# Reading a Strand Edge: Nanobody Mutations Against a DUF503 Domain

The target is a DUF503 domain-containing protein from Syntrophomonadaceae, and the binder is a nanobody. The chosen site poses a mixed chemical problem. Greasy side chains, Phe11 and Ile87, sit close to charged ones, Glu9, Arg51 and Glu85. Strand residues from Glu85 to Asn90 also offer backbone groups that can hydrogen bond. A binder has to cover the grease without leaving the charges unanswered.

Every structure and outcome here is computed, and none has been checked at the bench.

Residues are numbered sequentially along each chain shown, not by an antibody scheme.

Target: MYVIYGHCELFLPYAANLKDKRMVIRSILDRLKKRINISALEIKYQDLWQRSMLGFAAVAASQTDLNLIREAVRSTLDLHLSEAEIIGLNFDIIPIISD

Starting nanobody: QVQLQESGGGLVQAGGSLRLSCAASGNISNALFLGWYRQAPGKERELVASIYRGTKLKYADSVKGRFTISRDNAKNTVYLQMNSLKPEDTAVYYCAAFFKEPSPSNPSGRHLWQYWGQGTQVTVSS

Predicted starting complex, target first:
Amino acid sequence: MYVIYGHCELFLPYAANLKDKRMVIRSILDRLKKRINISALEIKYQDLWQRSMLGFAAVAASQTDLNLIREAVRSTLDLHLSEAEIIGLNFDIIPIISD
Amino acid sequence: QVQLQESGGGLVQAGGSLRLSCAASGNISNALFLGWYRQAPGKERELVASIYRGTKLKYADSVKGRFTISRDNAKNTVYLQMNSLKPEDTAVYYCAAFFKEPSPSNPSGRHLWQYWGQGTQVTVSS
């Protein structure tokens, strides 16, 4: 069993105000939470129009689940590339031993 | 490291034109985003015009048809041609260049590196 966590930094080239950014960020977060059981939110740059950092964490039972979570995060971000540039996407895993 | 210096601001009568220049100390050909922002007294800084990924232009609704952003990569310079100026265009104008580059602390990671000019005053008299 694993914990997978990480963050994604985004640049929003077309956002003209906080409302524009929050619509894009909400769309990303809502879609991600519909696809997988994950905790996800904006963790940095909440008051900036053109920047965001998303944080996320989930539990995974297997290496297959880890891969599915990574792919779901990446593909959800890719669906929003017209509105948000992916500056960086990082994942870390913590093994949870249950012997 | 990139340093940006704006020039070409000044006083102009309504209906007039100005061309702002932003000279960069380094190569801007690979910039993710090149932009002109402005800030009037008592107002928040706003994006006026931008070049995203080298080719995608965008303008604020208030300046469409009057302002043109361009660049000269050989001179490392970004321009803002401002025509049909109005008193409401009065502001300090800032040049910005943003890069998606590796982080020194995490070479496999990327960071958004943001560089700003010092600003140039544009004043449009009625």

In the starting model, the nanobody's CDR1 places Leu32 and Phe33 against the target's Phe11. In CDR2, Tyr52 and Arg53 both reach the target's Glu85. CDR3 adds Phe98 on Phe11, Lys100 in a salt bridge with Glu85, Leu112 across Phe11, Arg51 and Ile87, and Gln114 hydrogen bonded to Arg51. Each design below is compared with the parent, meaning the best design so far.

## R110N

Arg110 lies in CDR3, against the target's Ile87. What happens when this long, charged side chain becomes a short, neutral one?

Prediction: R110N is favored by the calculation, and it becomes the new parent. Both Arg110 and Asn110 touch Ile87, so the contacts alone do not explain the gain. A plausible reason is that Asn avoids holding a full positive charge beside a greasy residue.

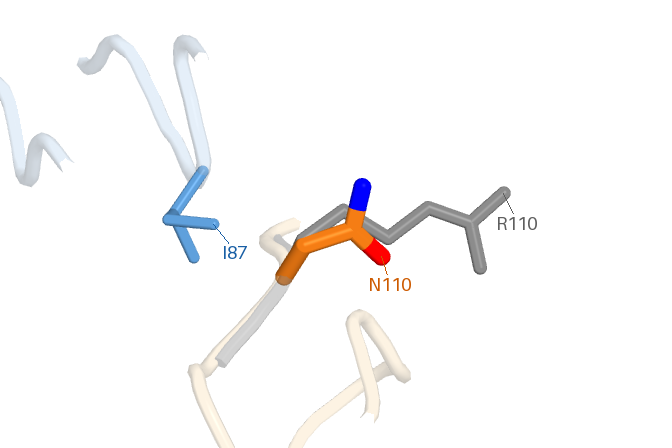
Close-up of R110N beside the target's Ile87, with the old side chain in gray, the new one in orange and the target in blue. In every panel, a dashed line is a polar contact in that particular model; the discussion ignores those that don't recur across predictions.

## N110H

The parent now has Asn110 resting on the target's Ile87. Would a larger, ring-shaped side chain do better at the same place?

Prediction: N110H is expected to be a weaker binder, so Asn110 stays. His110 keeps only a marginal contact with Ile87, where Asn110 packed steadily. The bulkier ring is probably harder to accommodate here.

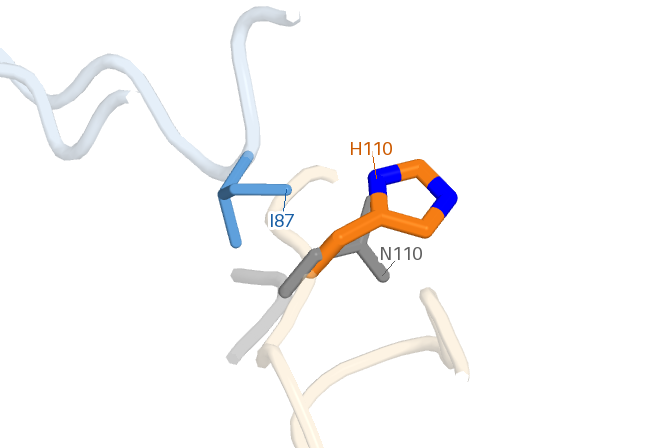
Close-up of N110H and the target's Ile87.

## Y52W

Tyr52, in CDR2, packs on the target's Pro13, Tyr14 and Glu85, and hydrogen bonds to Glu85. Can the larger aromatic surface of Trp add to that?

Prediction: Y52W is computed to be about neutral, and the parent is unchanged. Trp52 keeps the Glu85 hydrogen bond and spreads onto Ser82, Glu83 and Ala84. Elsewhere, the binder's Arg53 gains a hydrogen bond to the backbone of Leu81, while Gln114 loses its bond to Arg51. The gains and the loss may roughly cancel.

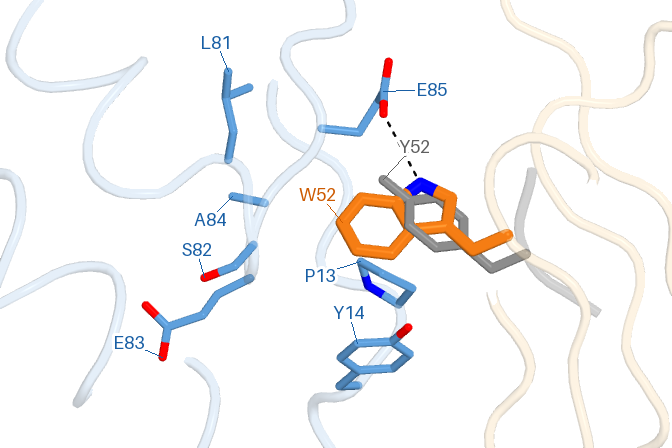
Close-up of Y52W with the target's Pro13, Tyr14 and the stretch from Leu81 to Glu85.

## Q114E

Gln114, near the end of CDR3, packs on the target's Arg51 and hydrogen bonds to it. What does swapping a neutral side chain for a negative one of similar size do?

Prediction: Q114E is predicted to improve binding and is carried forward, alongside R110N. Glu114 still packs on Arg51 but now forms a salt bridge with it. Opposite charges offer a simple likely reason. In the same model, Tyr52 also reaches Phe11, and the backbone of Leu112 hydrogen bonds to Arg51.

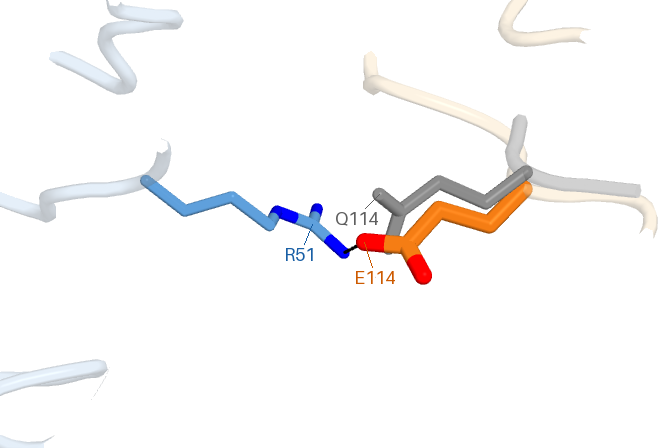
Close-up of Q114E facing the target's Arg51.

## S108R

Ser108, in CDR3, has no steady contact with the target. Could a long, positive side chain find a partner from there?

Prediction: S108R leaves the modelled binding about where it was, and Ser108 is kept. Arg108 does find a partner, forming a salt bridge with the target's Asp92. The new contact brings no predicted gain, perhaps because holding a flexible side chain in place offsets it.

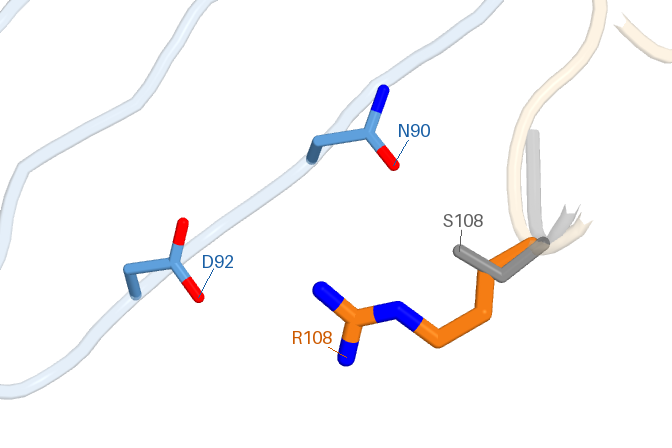
Close-up of S108R near the target's Asn90 and Asp92.

## E114G

Glu114 now holds the target's Arg51 by packing and charge. How much depends on that side chain?

Prediction: with E114G, the modelled interaction gets much weaker, and the parent stands. Gly114 has no steady contact with the target, so both the packing and the salt bridge disappear. Two contacts appear elsewhere: the binder's Arg45 packs on Trp49, and Asn110 hydrogen bonds to the backbone of Ile87. They evidently do not compensate for leaving Arg51 without its charged partner.

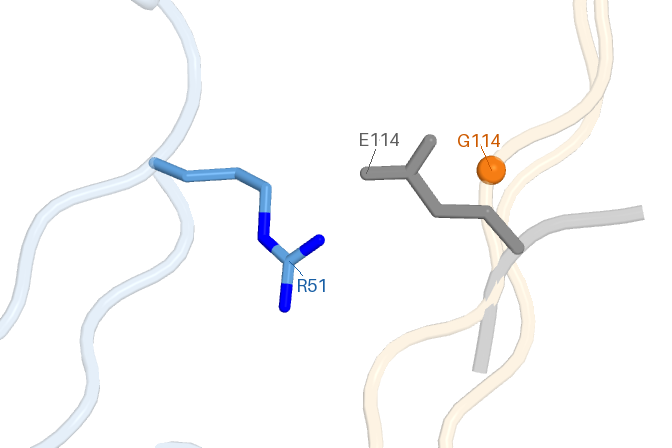
Close-up of E114G at the target's Arg51.

## K56Y + E114M

This design changes two places at once. Lys56, in CDR2, only grazes the target's Tyr14, while Glu114 pairs with Arg51. Can an aromatic at 56 and a greasy side chain at 114 serve instead?

Prediction: K56Y + E114M is strongly disfavored by the calculation, and neither mutation is kept. Tyr56 touches Tyr14 no more than Lys56 did. Met114 still packs on Arg51 but, being uncharged, cannot form the salt bridge. That loss is the likelier cause, though the pair does not separate the two effects.

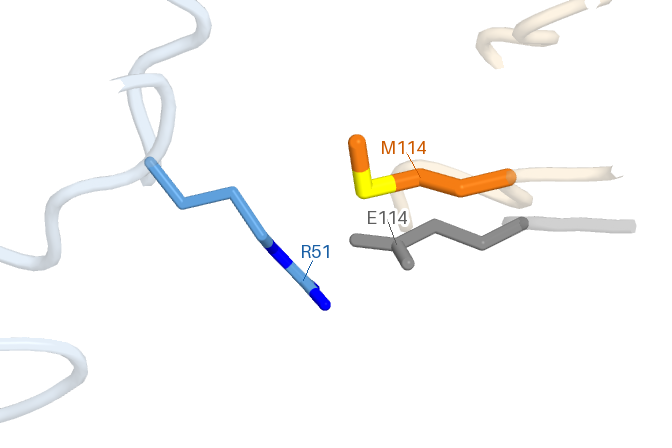
Close-up of E114M at the target's Arg51.

## L32M + R53S

In CDR1, Leu32 packs on the target's Phe11 and Glu85. In CDR2, Arg53 forms a salt bridge with Glu85. What if the first becomes a different greasy residue and the second a short polar one?

Prediction: L32M + R53S is predicted to impair binding, and the parent remains. Met32 keeps both of Leu32's contacts and adds Ile87. Ser53 reaches nothing steadily, so one positive partner of Glu85 is gone. This may account for the drop, although the mutations were made together.

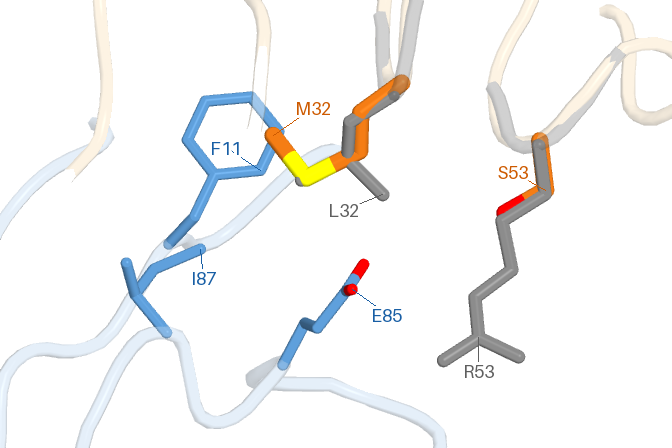
Close-up of L32M and R53S with the target's Phe11, Glu85 and Ile87.

## F98M + S108G

Phe98, in CDR3, packs on the target's Phe11, and Ser108 touches nothing steadily. Does the site need an aromatic ring at 98, and does it notice the loss of a small side chain at 108?

Prediction: F98M + S108G is computed to be no better or worse than the parent, which is retained. Met98 still packs on Phe11, and Gly108 is as free of contacts as Ser108. Met is greasy and fairly large, so it can plausibly stand in for Phe here.

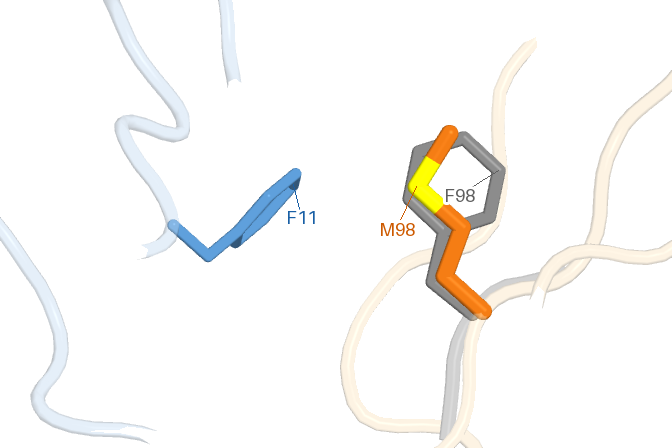
Close-up of F98M against the target's Phe11.

## G109L + W113A

Gly109 and Trp113 are both CDR3 residues without steady target contacts. What happens if a greasy side chain is added at 109 and a large one is removed at 113?

Prediction: G109L + W113A comes out level with the parent, so neither mutation is adopted. Leu109 packs on the target's Gly88, Leu89 and Asn90. Meanwhile, the binder's His111 loses its hydrogen bond to Glu9. The new packing may be offset by that loss, or by the removal of Trp113; the pair cannot tell us which.

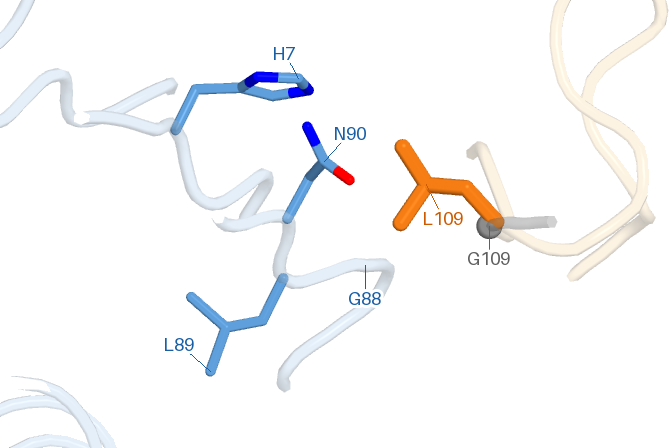
Close-up of G109L with the target's His7, Gly88, Leu89 and Asn90.

## K56F + L112E

Leu112 sits centrally in CDR3, packing on the target's Phe11, Arg51 and Ile87. Lys56 is peripheral, near Tyr14. Can a negative charge at 112 work if an aromatic is added at 56?

Prediction: K56F + L112E is expected to be a far weaker binder, and the parent is unchanged. The model does not settle on a reliable placement for either new side chain, so there are no new contacts to interpret. The likely trouble is a charged group where a greasy one covered Phe11 and Ile87, but the two mutations are not separated.

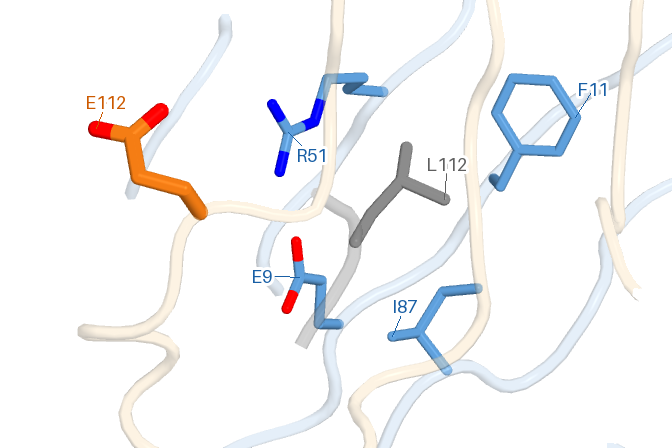
Close-up of L112E, laid onto the earlier design's pose, with the target's Glu9, Phe11, Arg51 and Ile87.

## S108T

Ser108 returns, this time on its own. Does one extra methyl group matter?

Prediction: S108T makes no real difference in the calculation, and Ser108 stays. Neither Ser108 nor Thr108 touches the target steadily, which fits so small a change having no visible effect.

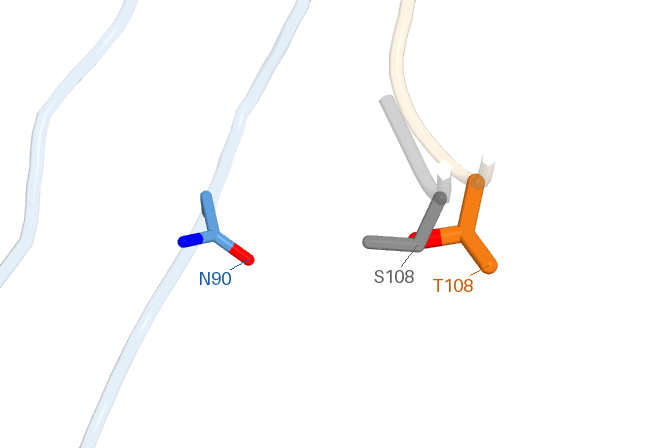
Close-up of S108T near the target's Asn90.

## L32N

Leu32 packs on the target's Phe11 and Glu85. What if this CDR1 residue turns polar?

Prediction: L32N is computed to be on a par with the parent, which is kept. Asn32 gives up the packing but hydrogen bonds to Glu85. Around it, Tyr52 packs on Glu85 and Tyr37 on Gln50, while Lys100 loses its hydrogen bond to the backbone of Ile86. The polar contact plausibly makes up for the lost greasy one.

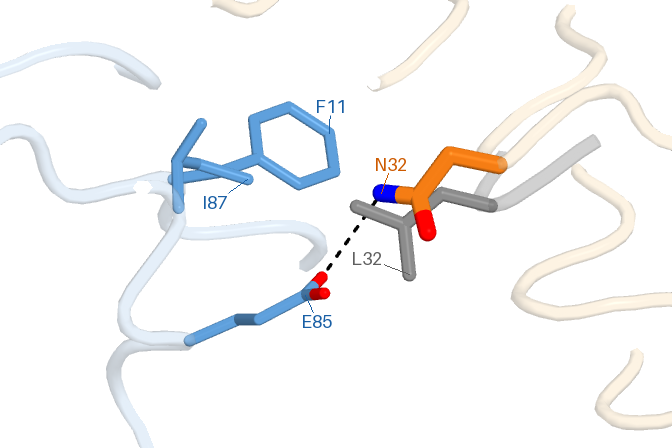
Close-up of L32N with the target's Phe11, Glu85 and Ile87.

## F33Y + E114W

Phe33, in CDR1, packs on the target's Phe11 and Pro13, while Glu114 pairs with Arg51. How does the site take a hydroxyl at 33 and a large aromatic at 114?

Prediction: F33Y + E114W is computed to be highly unfavorable, and the parent holds. Tyr33 keeps both of Phe33's contacts. Trp114 moves to Phe11 and abandons Arg51, ending the salt bridge. Losing that charge pair is the probable cause, but F33Y is not cleared by this test.

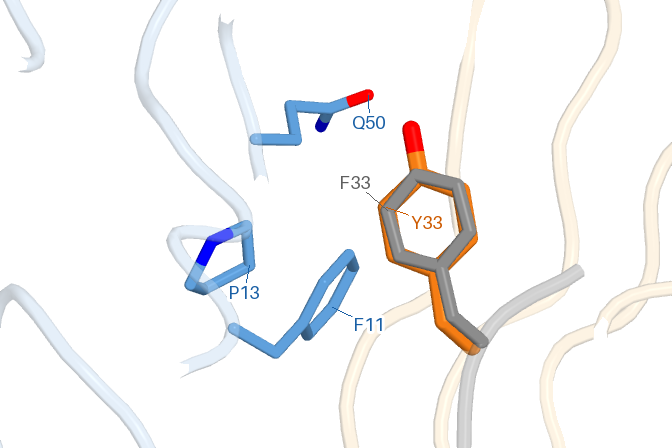
Close-up of F33Y with the target's Phe11, Pro13 and Gln50.

## F33L + F98V

Two binder aromatics, Phe33 and Phe98, meet at the target's Phe11. Can smaller, branched greasy residues replace both?

Prediction: F33L + F98V makes the modelled interaction much weaker, and both Phe residues stay. Leu33 and Val98 nominally keep their partners, but contacts nearby fall away: His111 to Glu9, the Leu112 backbone to Arg51, and Glu114's packing on Arg51. Less aromatic bulk over Phe11 may be what unsettles the region; which mutation matters more is unknown.

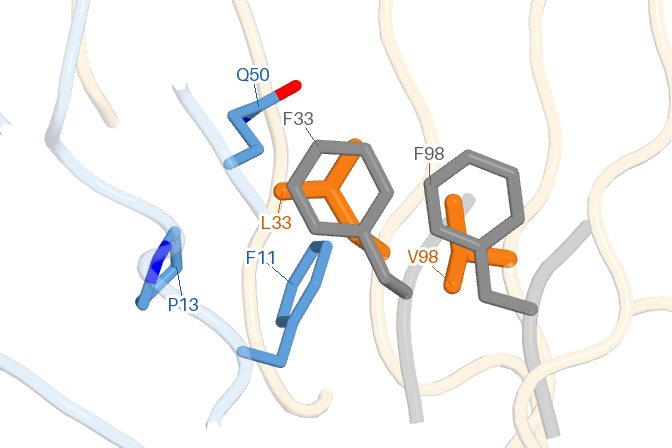
Close-up of F33L and F98V with the target's Phe11, Pro13 and Gln50.

## S108G + G109D

Ser108 and Gly109 are neighbors in CDR3 without steady contacts. Could a negative side chain at 109 find something polar on the target?

Prediction: S108G + G109D is neither favored nor disfavored, and the parent remains. Asp109 does hydrogen bond to the target's His7, while Gly108 makes no steady contact. One added polar contact is apparently not enough to shift the prediction.

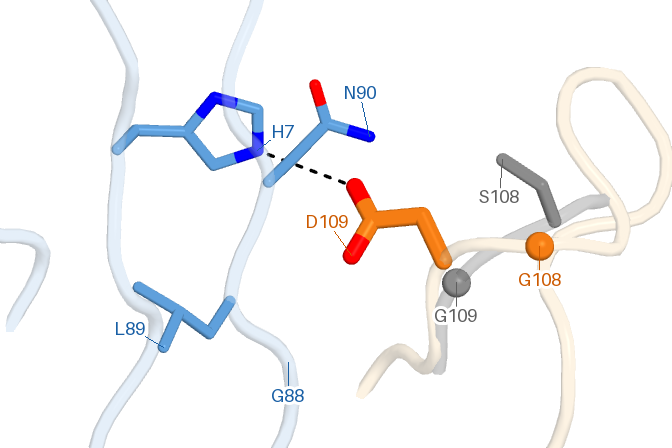
Close-up of S108G and G109D with the target's His7, Gly88, Leu89 and Asn90.

## Y52E

In the parent, Tyr52 packs on the target's Phe11, Pro13 and Tyr14 and hydrogen bonds to Glu85. What if it becomes negatively charged?

Prediction: Y52E is very unfavorable in the calculation, and Tyr52 is kept. The model gives no dependable position for Glu52. The likely reason is that Glu lacks the aromatic surface and brings a negative charge toward the target's own Glu85.

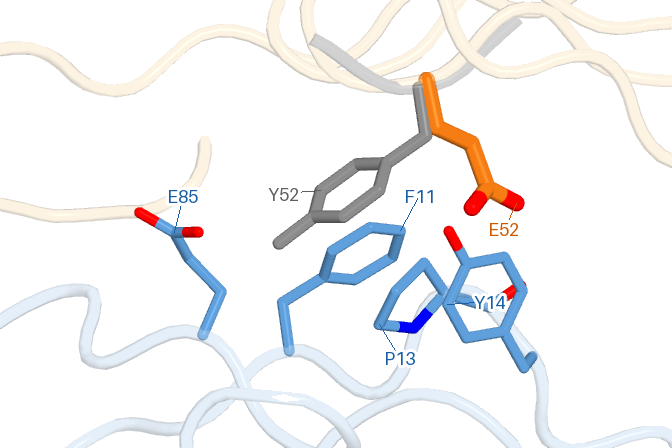
Close-up of Y52E, laid onto the earlier design's pose, with the target's Phe11, Pro13, Tyr14 and Glu85.

## S103T + G109L

Leu109 appears again, now with Trp113 intact and with Ser103, another CDR3 residue lacking steady contacts, changed to Thr. Does this combination behave differently?

Prediction: S103T + G109L is expected to be a stronger binder than the parent, and both mutations are carried forward. Leu109 packs on the target's Gly88 and Asn90, while Thr103 makes no steady contact. The added greasy surface is a reasonable explanation, but S103T was never tested alone, so the credit stays shared.

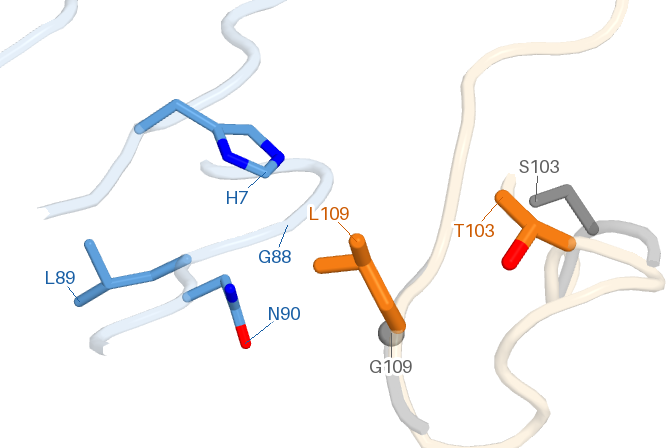
Close-up of S103T and G109L with the target's His7, Gly88, Leu89 and Asn90.

## The best design

The last parent is the overall best. It carries R110N, Q114E, S103T and G109L, and it is predicted to bind far better than the starting nanobody.

Final nanobody: QVQLQESGGGLVQAGGSLRLSCAASGNISNALFLGWYRQAPGKERELVASIYRGTKLKYADSVKGRFTISRDNAKNTVYLQMNSLKPEDTAVYYCAAFFKEPTPSNPSLNHLWEYWGQGTQVTVSS

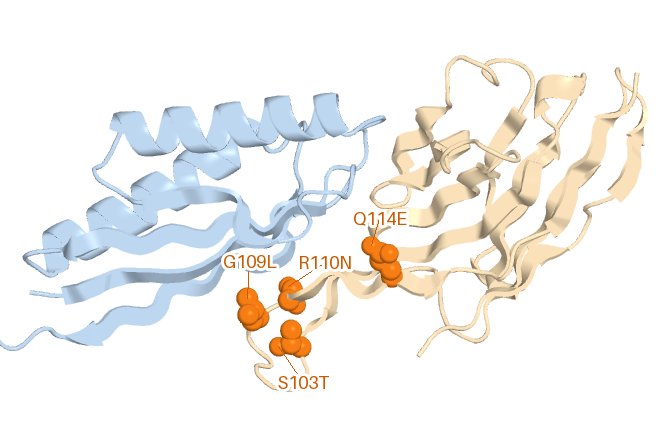
The whole final complex, with the target in pale blue, the binder in pale orange and the side chains that differ from the start as orange spheres.

## What this target wants from a binder

The predictions favor a negative side chain at 114, facing the target's Arg51. Glu beats Gln there, and Gly is much worse. Met and Trp also appear in poor designs, though each came with a second mutation.

They favor greasy cover over Phe11 and Ile87. Leu112 is central to it, and putting Glu there, together with K56F, is heavily penalized. Phe33 and Phe98 should not both be trimmed; Met at 98 looks tolerable, at least alongside S108G. Position 32 accepts Asn as readily as Leu.

Around Glu85, the predictions favor a large aromatic at 52, Tyr or Trp, and clearly not Glu. Lys100 and Arg53 supply positive charge; removing Arg53 accompanied a weaker design, though L32M changed too.

At 110, small, neutral Asn is preferred to both Arg and His. At 109, Leu can add packing near Gly88 and Asn90, but its benefit appeared only with S103T and not with W113A. Position 108 is a poor place to look for gains: Arg and Thr each changed little, and Gly did no better in two paired designs.

The broader lesson is that a new contact is not automatically a gain. The predictions favor matching charge at Arg51 and Glu85, keeping grease over Phe11 and Ile87, and checking what each mutation costs elsewhere.